Nanobody variants at the surface of YbeY

The surface covered by this nanobody spanned several strands of the bacterial rRNA maturation RNase YbeY, along with neighbouring helices and loops. It mixed aliphatic and aromatic side chains with lysines, acidic groups and accessible backbone.

Target sequence: MLNIVSSSRYKINRKLVKTVFSEVLTGYGIPDNAIFNLIFVGKKKMKDISAKYKKENVALPVLSFAYNDRMKNPDSESPFGEIFICYPQAVLLAAERQKKVDIIMTQLIKHGIENILK

Starting nanobody: QVQLVESGGGLVQAGGSLRLSCAASGFTYNPEEFGWYRQAPGKQRELVAAILDDTFGAYADFVEGRFTISRGNAKNTVYLQMNSLSVEDTAVYYCATFSYFSSGGIDIYWGQGTQVTVSS

In silico complex, binder last:
């Protein structure tokens, strides 16, 4: 299960995001009831997270954190992991690479999930 | 020992409002993130709203602008203002907070939950 939380000011293709999530989990053999949180943030908040936990003084486009009990039963009430996406940085990457934001979003989500699973 | 204590649940008619409160204690560091989750019988616990030390929260799409997460002045208290409640909002509501490690791992801490029941 993917919990998607965002400010209303970000335009999130929630159907695409859920589809990408399901496809990635299936590819890794993870049950579709494994809980992941996807949280969209701005540059200021992502910069704070990056500095505190990755010692990077920039807003990274994606960060992910595995919960310490993620190896437990997927029916657990606790999530497997948490993925932060910096929405402004995803838009910027899309512009720089001359791609649709949805394509960049797919790549960032996949990267975030794979980081939790490794 | 870390503790989260929820309050403010109860029985309310559809269209009504409730304000949930969560008080955190026993943390070595102030929590960075609070979340409200809910769990209906036979369903998985789902994230309703999260607050990340700013003046606005992030919400699940089913909230549809009806709920507002906020932080108290003491930073160890979080609220969920729930308006325009429907029967589908009936659940046990849990406060949660996260403690981040420098190694990139996190611990989640749960409250005991508070029952919200919405009657038609």
């Amino acid at each position: 299960m993917l919990n998607i939380v965002s400010s209303s000011r970000y335009k999130i293709n929630r159907k695409l995001v859920k589809t990408v999530f399901s496809e990635v989990l299936t590819g890794y053999g993870i049950p579709d009831n494994a809980i992941f949180n996807l949280i969209f943030v701005g540059k200021k908040k992502m910069k704070d997270i990056s500095a505190k936990y990755k010692k990077e003084n920039v807003a990274l486009p994606v960060l992910s954190f595995a919960y310490n009990d993620r190896m437990k039963n997927p029916d657990s009430e606790s999530p497997f992991g948490e993925i932060f996406i910096c929405y402004p940085q995803a838009v910027l990457l899309a512009a720089e690479r001359q791609k649709k934001v949805d394509i960049i979003m797919t790549q960032l989500i996949k990267h975030g999930i794979e980081n939790i699973l490794k | 020992q870390v503790q989260l204590v929820e309050s403010g649940g109860g029985l309310v008619q559809a269209g009504g409002s409730l304000r949930l409160s969560c008080a955190a204690s026993g943390f070595t560091y102030n929590p960075e993130e609070f979340g409200w989750y809910r769990q209906a019988p036979g369903k998985q616990r789902e994230l309703v709203a999260a607050i990340l030390d700013d003046t606005f929260g992030a919400y699940a799409d089913f909230v549809e602008g009806r709920f507002t997460i906020s932080r108290g002045n003491a930073k160890n208290t979080v609220y969920l203002q729930m308006n325009s409640l429907s029967v589908e909002d009936t659940a046990v509501y849990y406060c949660a907070t996260f403690s981040y490690f420098s190694s990139g791992g996190i611990d989640i801490y749960w409250g005991q939950g508070t029952q919200v029941t919405v009657s038609s």

All structures and outcomes here came from computed predictions of the interface, not from measurements. Residues are numbered sequentially along each chain, without an antibody numbering scheme. Each mutation was made in the binder and judged against the current lead, the best design up to that point.

1. The mutation p.Glu33Tyr replaced a CDR1 glutamate that lay near another negative charge, the target's Glu82. The modelled interface deteriorated, and the starting design remained the current lead. No reliable binding pose emerged. Any relief from charge repulsion may have been outweighed by the difficulty of fitting a larger side chain.

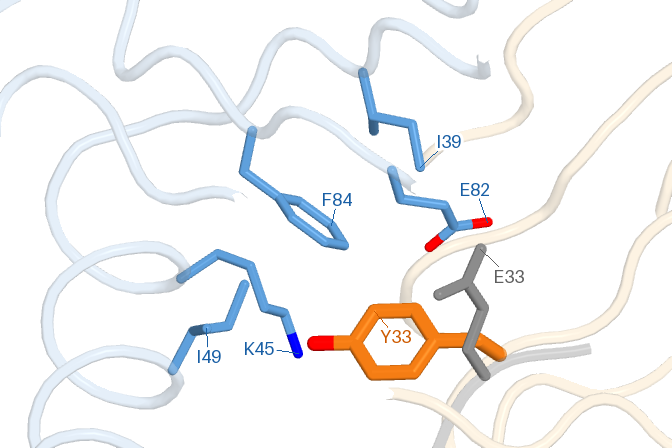
The p.Glu33Tyr site, with the old side chain in gray, the new one in orange and target residues, including Lys45, Glu82 and Phe84, in blue. Throughout, dashed lines are the polar contacts of just the one model drawn; the text follows the consensus of the predictions, so the two can differ.

2. In CDR2, p.Ala58Val enlarged an alanine resting against the target's Val5 and Ser6. Predicted affinity decreased, so alanine stayed. The variant could not be placed with confidence. The neighbouring binder residue, Tyr59, paired its backbone with target Ser6, and extra bulk plausibly hindered such a close approach.

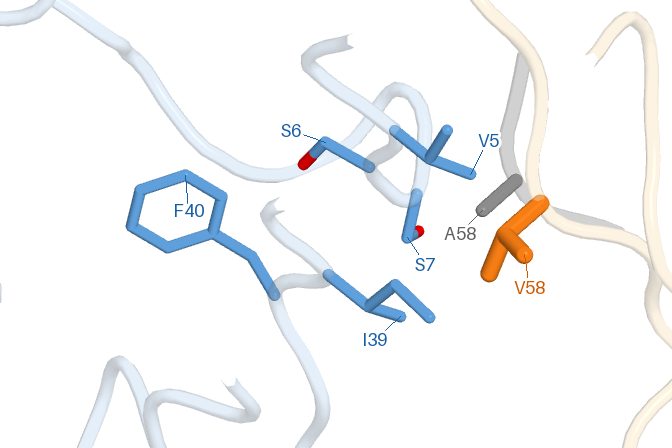
The p.Ala58Val site with target Val5, Ser6 and Ser7.

3. With p.Tyr100Phe, CDR3 lost the hydroxyl of a tyrosine that contacted target Tyr53 and Phe65 and hydrogen-bonded to Glu82. This was predicted to impair binding and was not kept. The resulting pose was uncertain, but the hydroxyl may have helped an aromatic ring settle beside the target's carboxylate in this design.

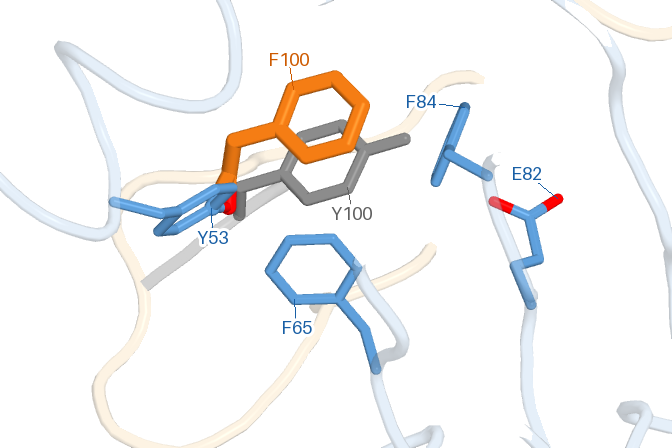
The p.Tyr100Phe site among target Tyr53, Phe65, Glu82 and Phe84.

4. The CDR1 mutation p.Asn30Arg replaced an asparagine that had no persistent contact with the target. The modelled interface improved, and the variant became the current lead. Arginine found no lasting partner either, so contacts did not explain the gain. An indirect effect on loop shape or overall charge was possible.

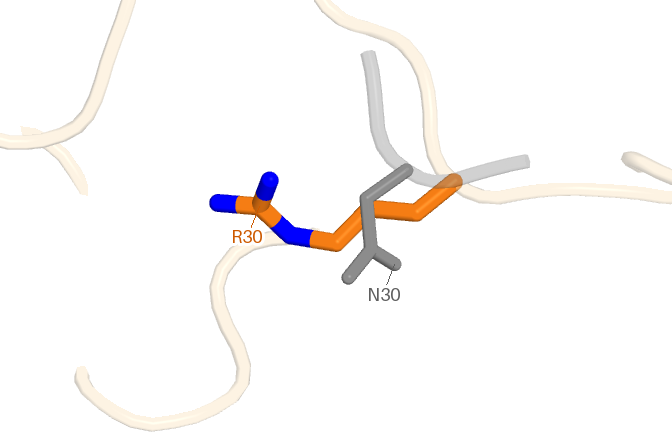
The p.Asn30Arg site, with no target residue near enough to draw.

5. In CDR2, p.Asp53Gly removed an aspartate that formed a salt bridge with target Lys45. Predicted affinity increased greatly, and the mutation was carried forward alongside Arg30. Glycine only grazed Lys45. Lacking a side chain, it can enter tight spaces and adopt unusual backbone angles, which may have been worth more to this loop than the charge pair.

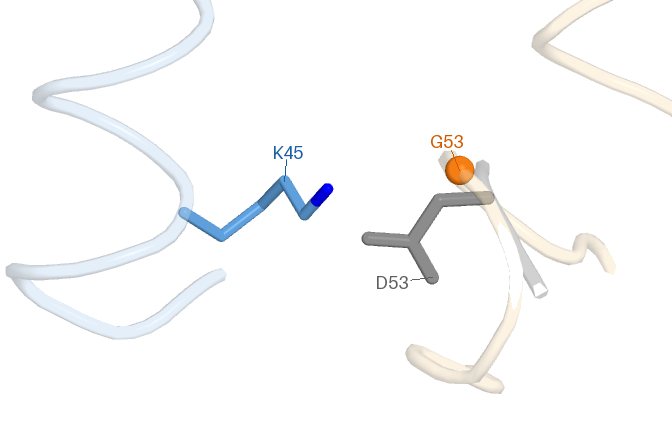
The p.Asp53Gly site beside target Lys45.

6. The charge reversal p.Glu33Arg altered a CDR1 residue that, in the current lead, only brushed target Tyr53. The variant was expected to be a much weaker binder and was dropped. Arginine did form a salt bridge with target Glu82. Since tyrosine had also fared poorly here, accommodating a larger residue probably cost more than complementary charge could repay.

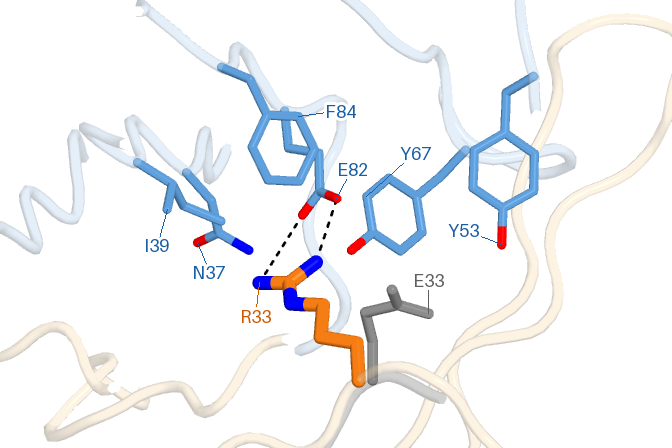
The p.Glu33Arg site with target Tyr53, Tyr67, Glu82 and Phe84.

7. The mutation p.Leu52Trp replaced a CDR2 leucine that lay against target Lys45 and Phe84 and hydrogen-bonded through its backbone to that lysine. The modelled interface deteriorated sharply, and leucine was retained. Tryptophan touched target Ile39 and Phe84 but lost Lys45, while binder Arg45 lost its backbone hydrogen bond to target Glu77. The large indole may have shifted the whole nanobody.

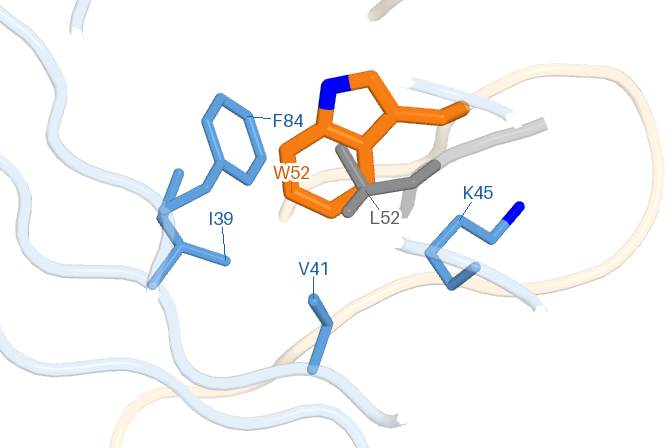
The p.Leu52Trp site among target Ile39, Val41, Lys45 and Phe84.

8. In CDR3, p.Ser102Gly removed a serine in marginal contact with target Tyr53 and Lys54. Predicted affinity was essentially unchanged, and the current lead stood. Glycine made no consistent contact, although binder Phe56 now reached target Ser7. The serine side chain apparently contributed little.

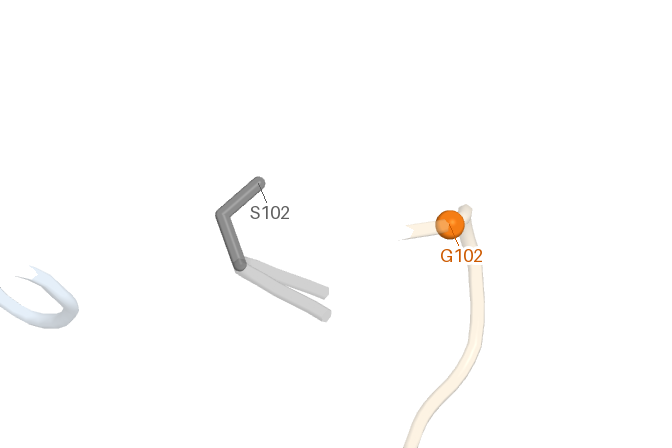
The p.Ser102Gly site, with the old binder laid onto the new pose and no target residue near enough to draw.

9. The mutation p.Ala58Leu put a longer aliphatic side chain where the CDR2 alanine met target Val5 and Ser6. A weaker binder was predicted, and the change was set aside. Leucine kept both neighbours, but binder Leu52 lost contact with target Phe84. Together with the valine result, this suggested that bulk here disturbed the seating of CDR2.

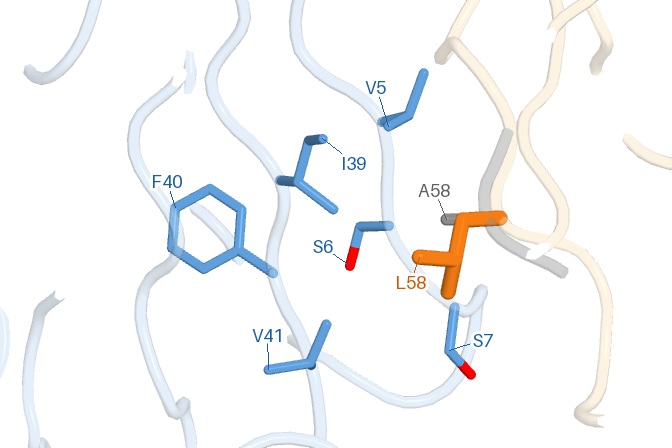
The p.Ala58Leu site with target Val5, Ser6, Ser7 and Ile39.

10. This step, p.Ile108Val, shortened a CDR3 isoleucine lying against target Tyr67 and Pro79. The modelled interface was about as good as before, and isoleucine stayed. Valine held Tyr67 but no longer reached Pro79, while binder Phe56 picked up target Ser7. The proline contact seemed dispensable, or else its loss was offset.

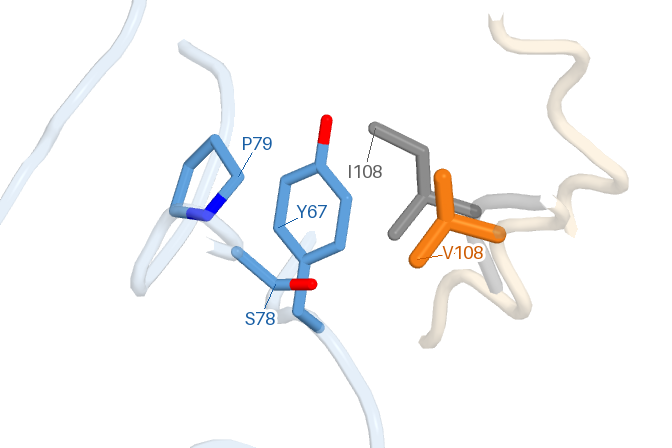
The p.Ile108Val site beside target Tyr67, Ser78 and Pro79.

11. With p.Leu52Tyr, a phenol ring replaced the CDR2 leucine that engaged target Lys45 and Phe84. The mutation was predicted to impair binding severely and was discarded. No dependable pose was found. As with tryptophan, a rigid aromatic group probably did not fit the space that leucine occupied.

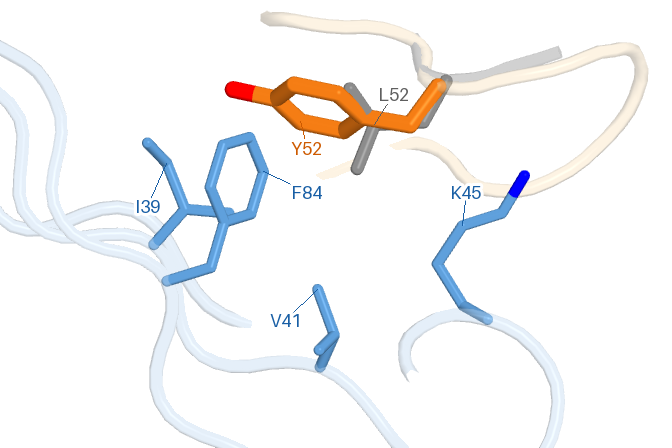
The p.Leu52Tyr site with target Ile39, Val41, Lys45 and Phe84.

12. The mutation p.Gly53Ser added a small polar side chain to the CDR2 glycine that skimmed target Lys45. Predicted affinity decreased steeply, so glycine remained. The model gave no convincing placement for the variant. Both serine and aspartate were now far behind glycine, supporting the inference that the loop needed its backbone freedom or minimal size.

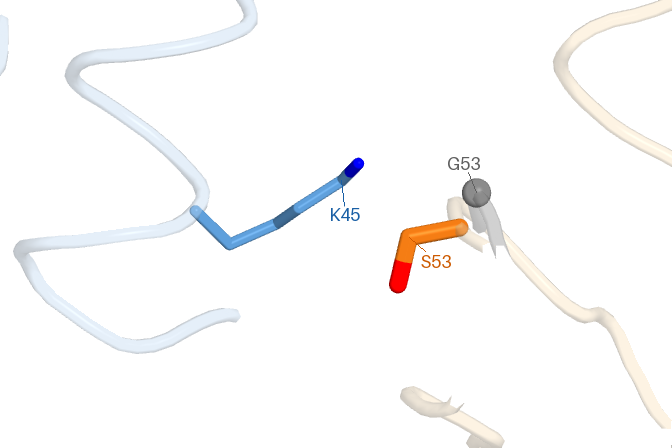
The p.Gly53Ser site next to target Lys45.

13. In CDR3, p.Ile106Asp replaced an isoleucine nestled against target Phe65, Ala66, Tyr67 and Glu82, its backbone hydrogen-bonded to those of Ala66 and Asn68. The modelled interface deteriorated greatly, and the current lead was kept. The complex had no trustworthy pose. Aspartate would remove hydrophobic surface and bring a negative charge near Glu82, either of which could have unsettled the backbone pairing.

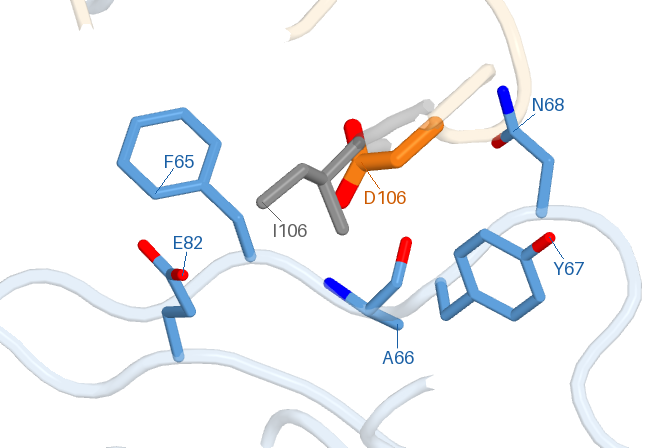
The p.Ile106Asp variant laid onto the earlier design's pose, with target Phe65, Ala66, Tyr67, Asn68 and Glu82.

14. The mutation p.Leu52Met exchanged the branched CDR2 side chain on target Lys45 and Phe84 for an unbranched one of similar volume. This variant was expected to be a far weaker binder and was not adopted. Methionine preserved both contacts and the backbone hydrogen bond, so the contacts offered no explanation. Leucine's compact, branched shape may have been what all three replacements lacked.

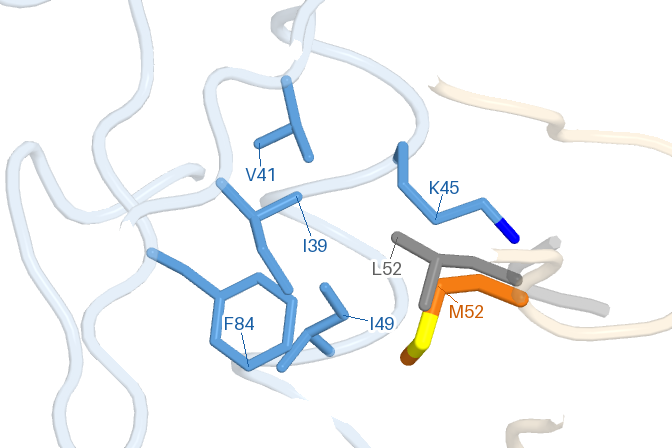
The p.Leu52Met site with target Ile39, Lys45, Ile49 and Phe84.

15. Also in CDR2, p.Phe56Trp enlarged a ring resting on target Val41 and Lys45. Predicted affinity stayed about level, and phenylalanine was retained. Tryptophan additionally reached target Ser7 and Ile39, but binder Leu52 lost its backbone hydrogen bond to Lys45. The wider coverage and the lost bond may have cancelled out.

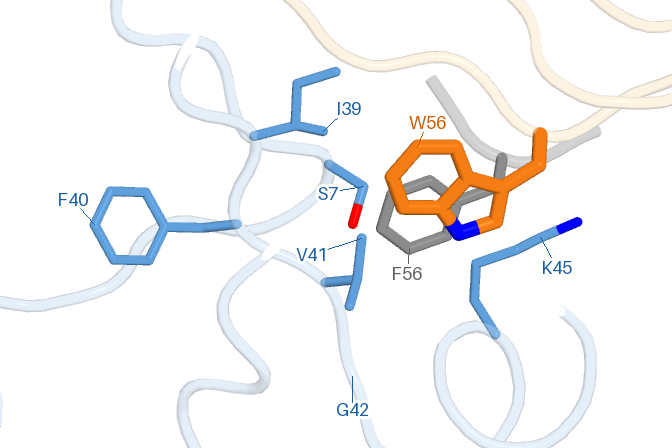
The p.Phe56Trp site among target Ser7, Ile39, Val41 and Lys45.

16. The mutation p.Phe98Tyr added a hydroxyl to a CDR3 ring that, in the current lead, lay against target Glu82. It was predicted to improve binding and was carried forward. Tyrosine rested against target Tyr67 instead, as phenylalanine had in the starting design. No new hydrogen bond to the target appeared, so the hydroxyl may have acted by favoring a better ring position in these partly polar surroundings.

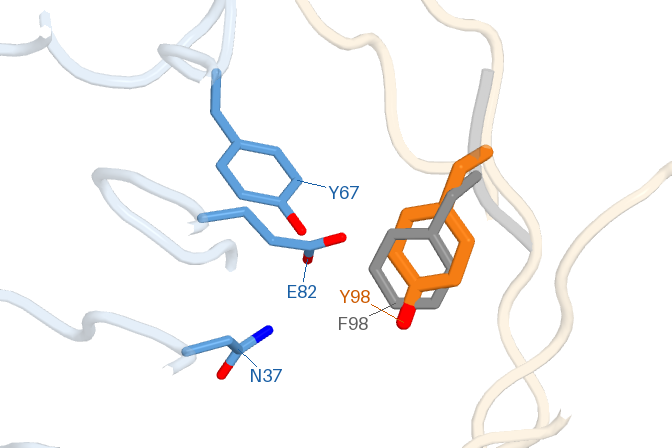
The p.Phe98Tyr site with target Asn37, Tyr67 and Glu82.

17. In CDR3, p.Tyr100Leu replaced the tyrosine that now touched target Tyr53, Phe65 and Phe84 and hydrogen-bonded to Glu82. Predicted affinity hardly moved, and the current lead stood. Leucine kept only Tyr53. Binder Gly104 also lost its backbone bond to target Ala66, and binder Ile106 its contact with Glu82. Binder Phe56 and Ala58 both gained target Ser7, perhaps in compensation. The tyrosine hydrogen bond thus appeared inessential here, although phenylalanine had fared poorly in an earlier background.

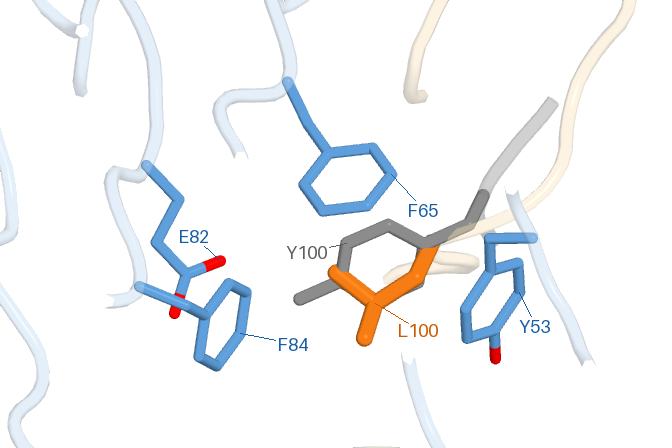
The p.Tyr100Leu site among target Tyr53, Phe65, Glu82 and Phe84.

The best design overall was p.Asn30Arg/p.Asp53Gly/p.Phe98Tyr. Its interface was modelled with confidence, and it was expected to be a much stronger binder than the starting nanobody.

Final sequence: QVQLVESGGGLVQAGGSLRLSCAASGFTYRPEEFGWYRQAPGKQRELVAAILGDTFGAYADFVEGRFTISRGNAKNTVYLQMNSLSVEDTAVYYCATYSYFSSGGIDIYWGQGTQVTVSS

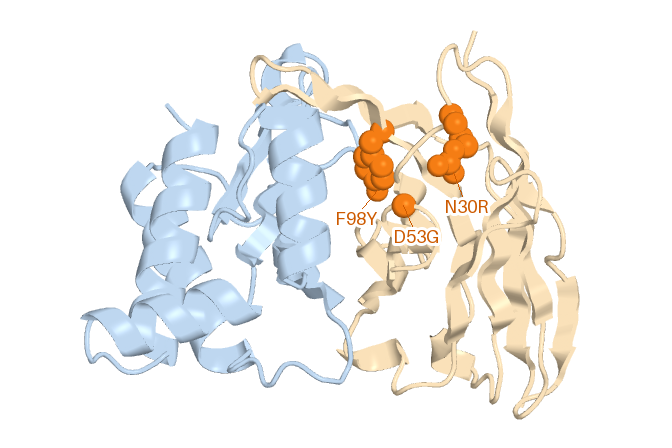
The whole final complex, with the target in pale blue, the binder in pale orange and the side chains that differ from the start as orange spheres.

The predictions favored a binder that combined closely fitted hydrophobic residues with backbone pairing. In CDR3, that meant nonpolar Ile106 on target Phe65 and Tyr67, with its backbone bonded to Ala66 and Asn68, and tyrosine at binder position 98. In CDR2, it meant leucine at 52 against target Lys45 and Phe84, glycine at 53 and a small alanine at 58. In CDR1, arginine was preferred to asparagine at 30 for unclear reasons. Binder Glu32 formed a salt bridge with target Lys52, and framework residues including Tyr37, Leu47 and Trp110 extended the interface, though none of these was varied.

Glycine at binder position 102, valine at 108, tryptophan at 56 and leucine at 100 were tolerated without gain. The predictions disfavored aromatic residues or methionine at 52, serine or aspartate at 53, added bulk at 33 or 58, aspartate at 106 and, in the starting design, phenylalanine at 100. On this surface, fit appeared to count for more than an extra salt bridge.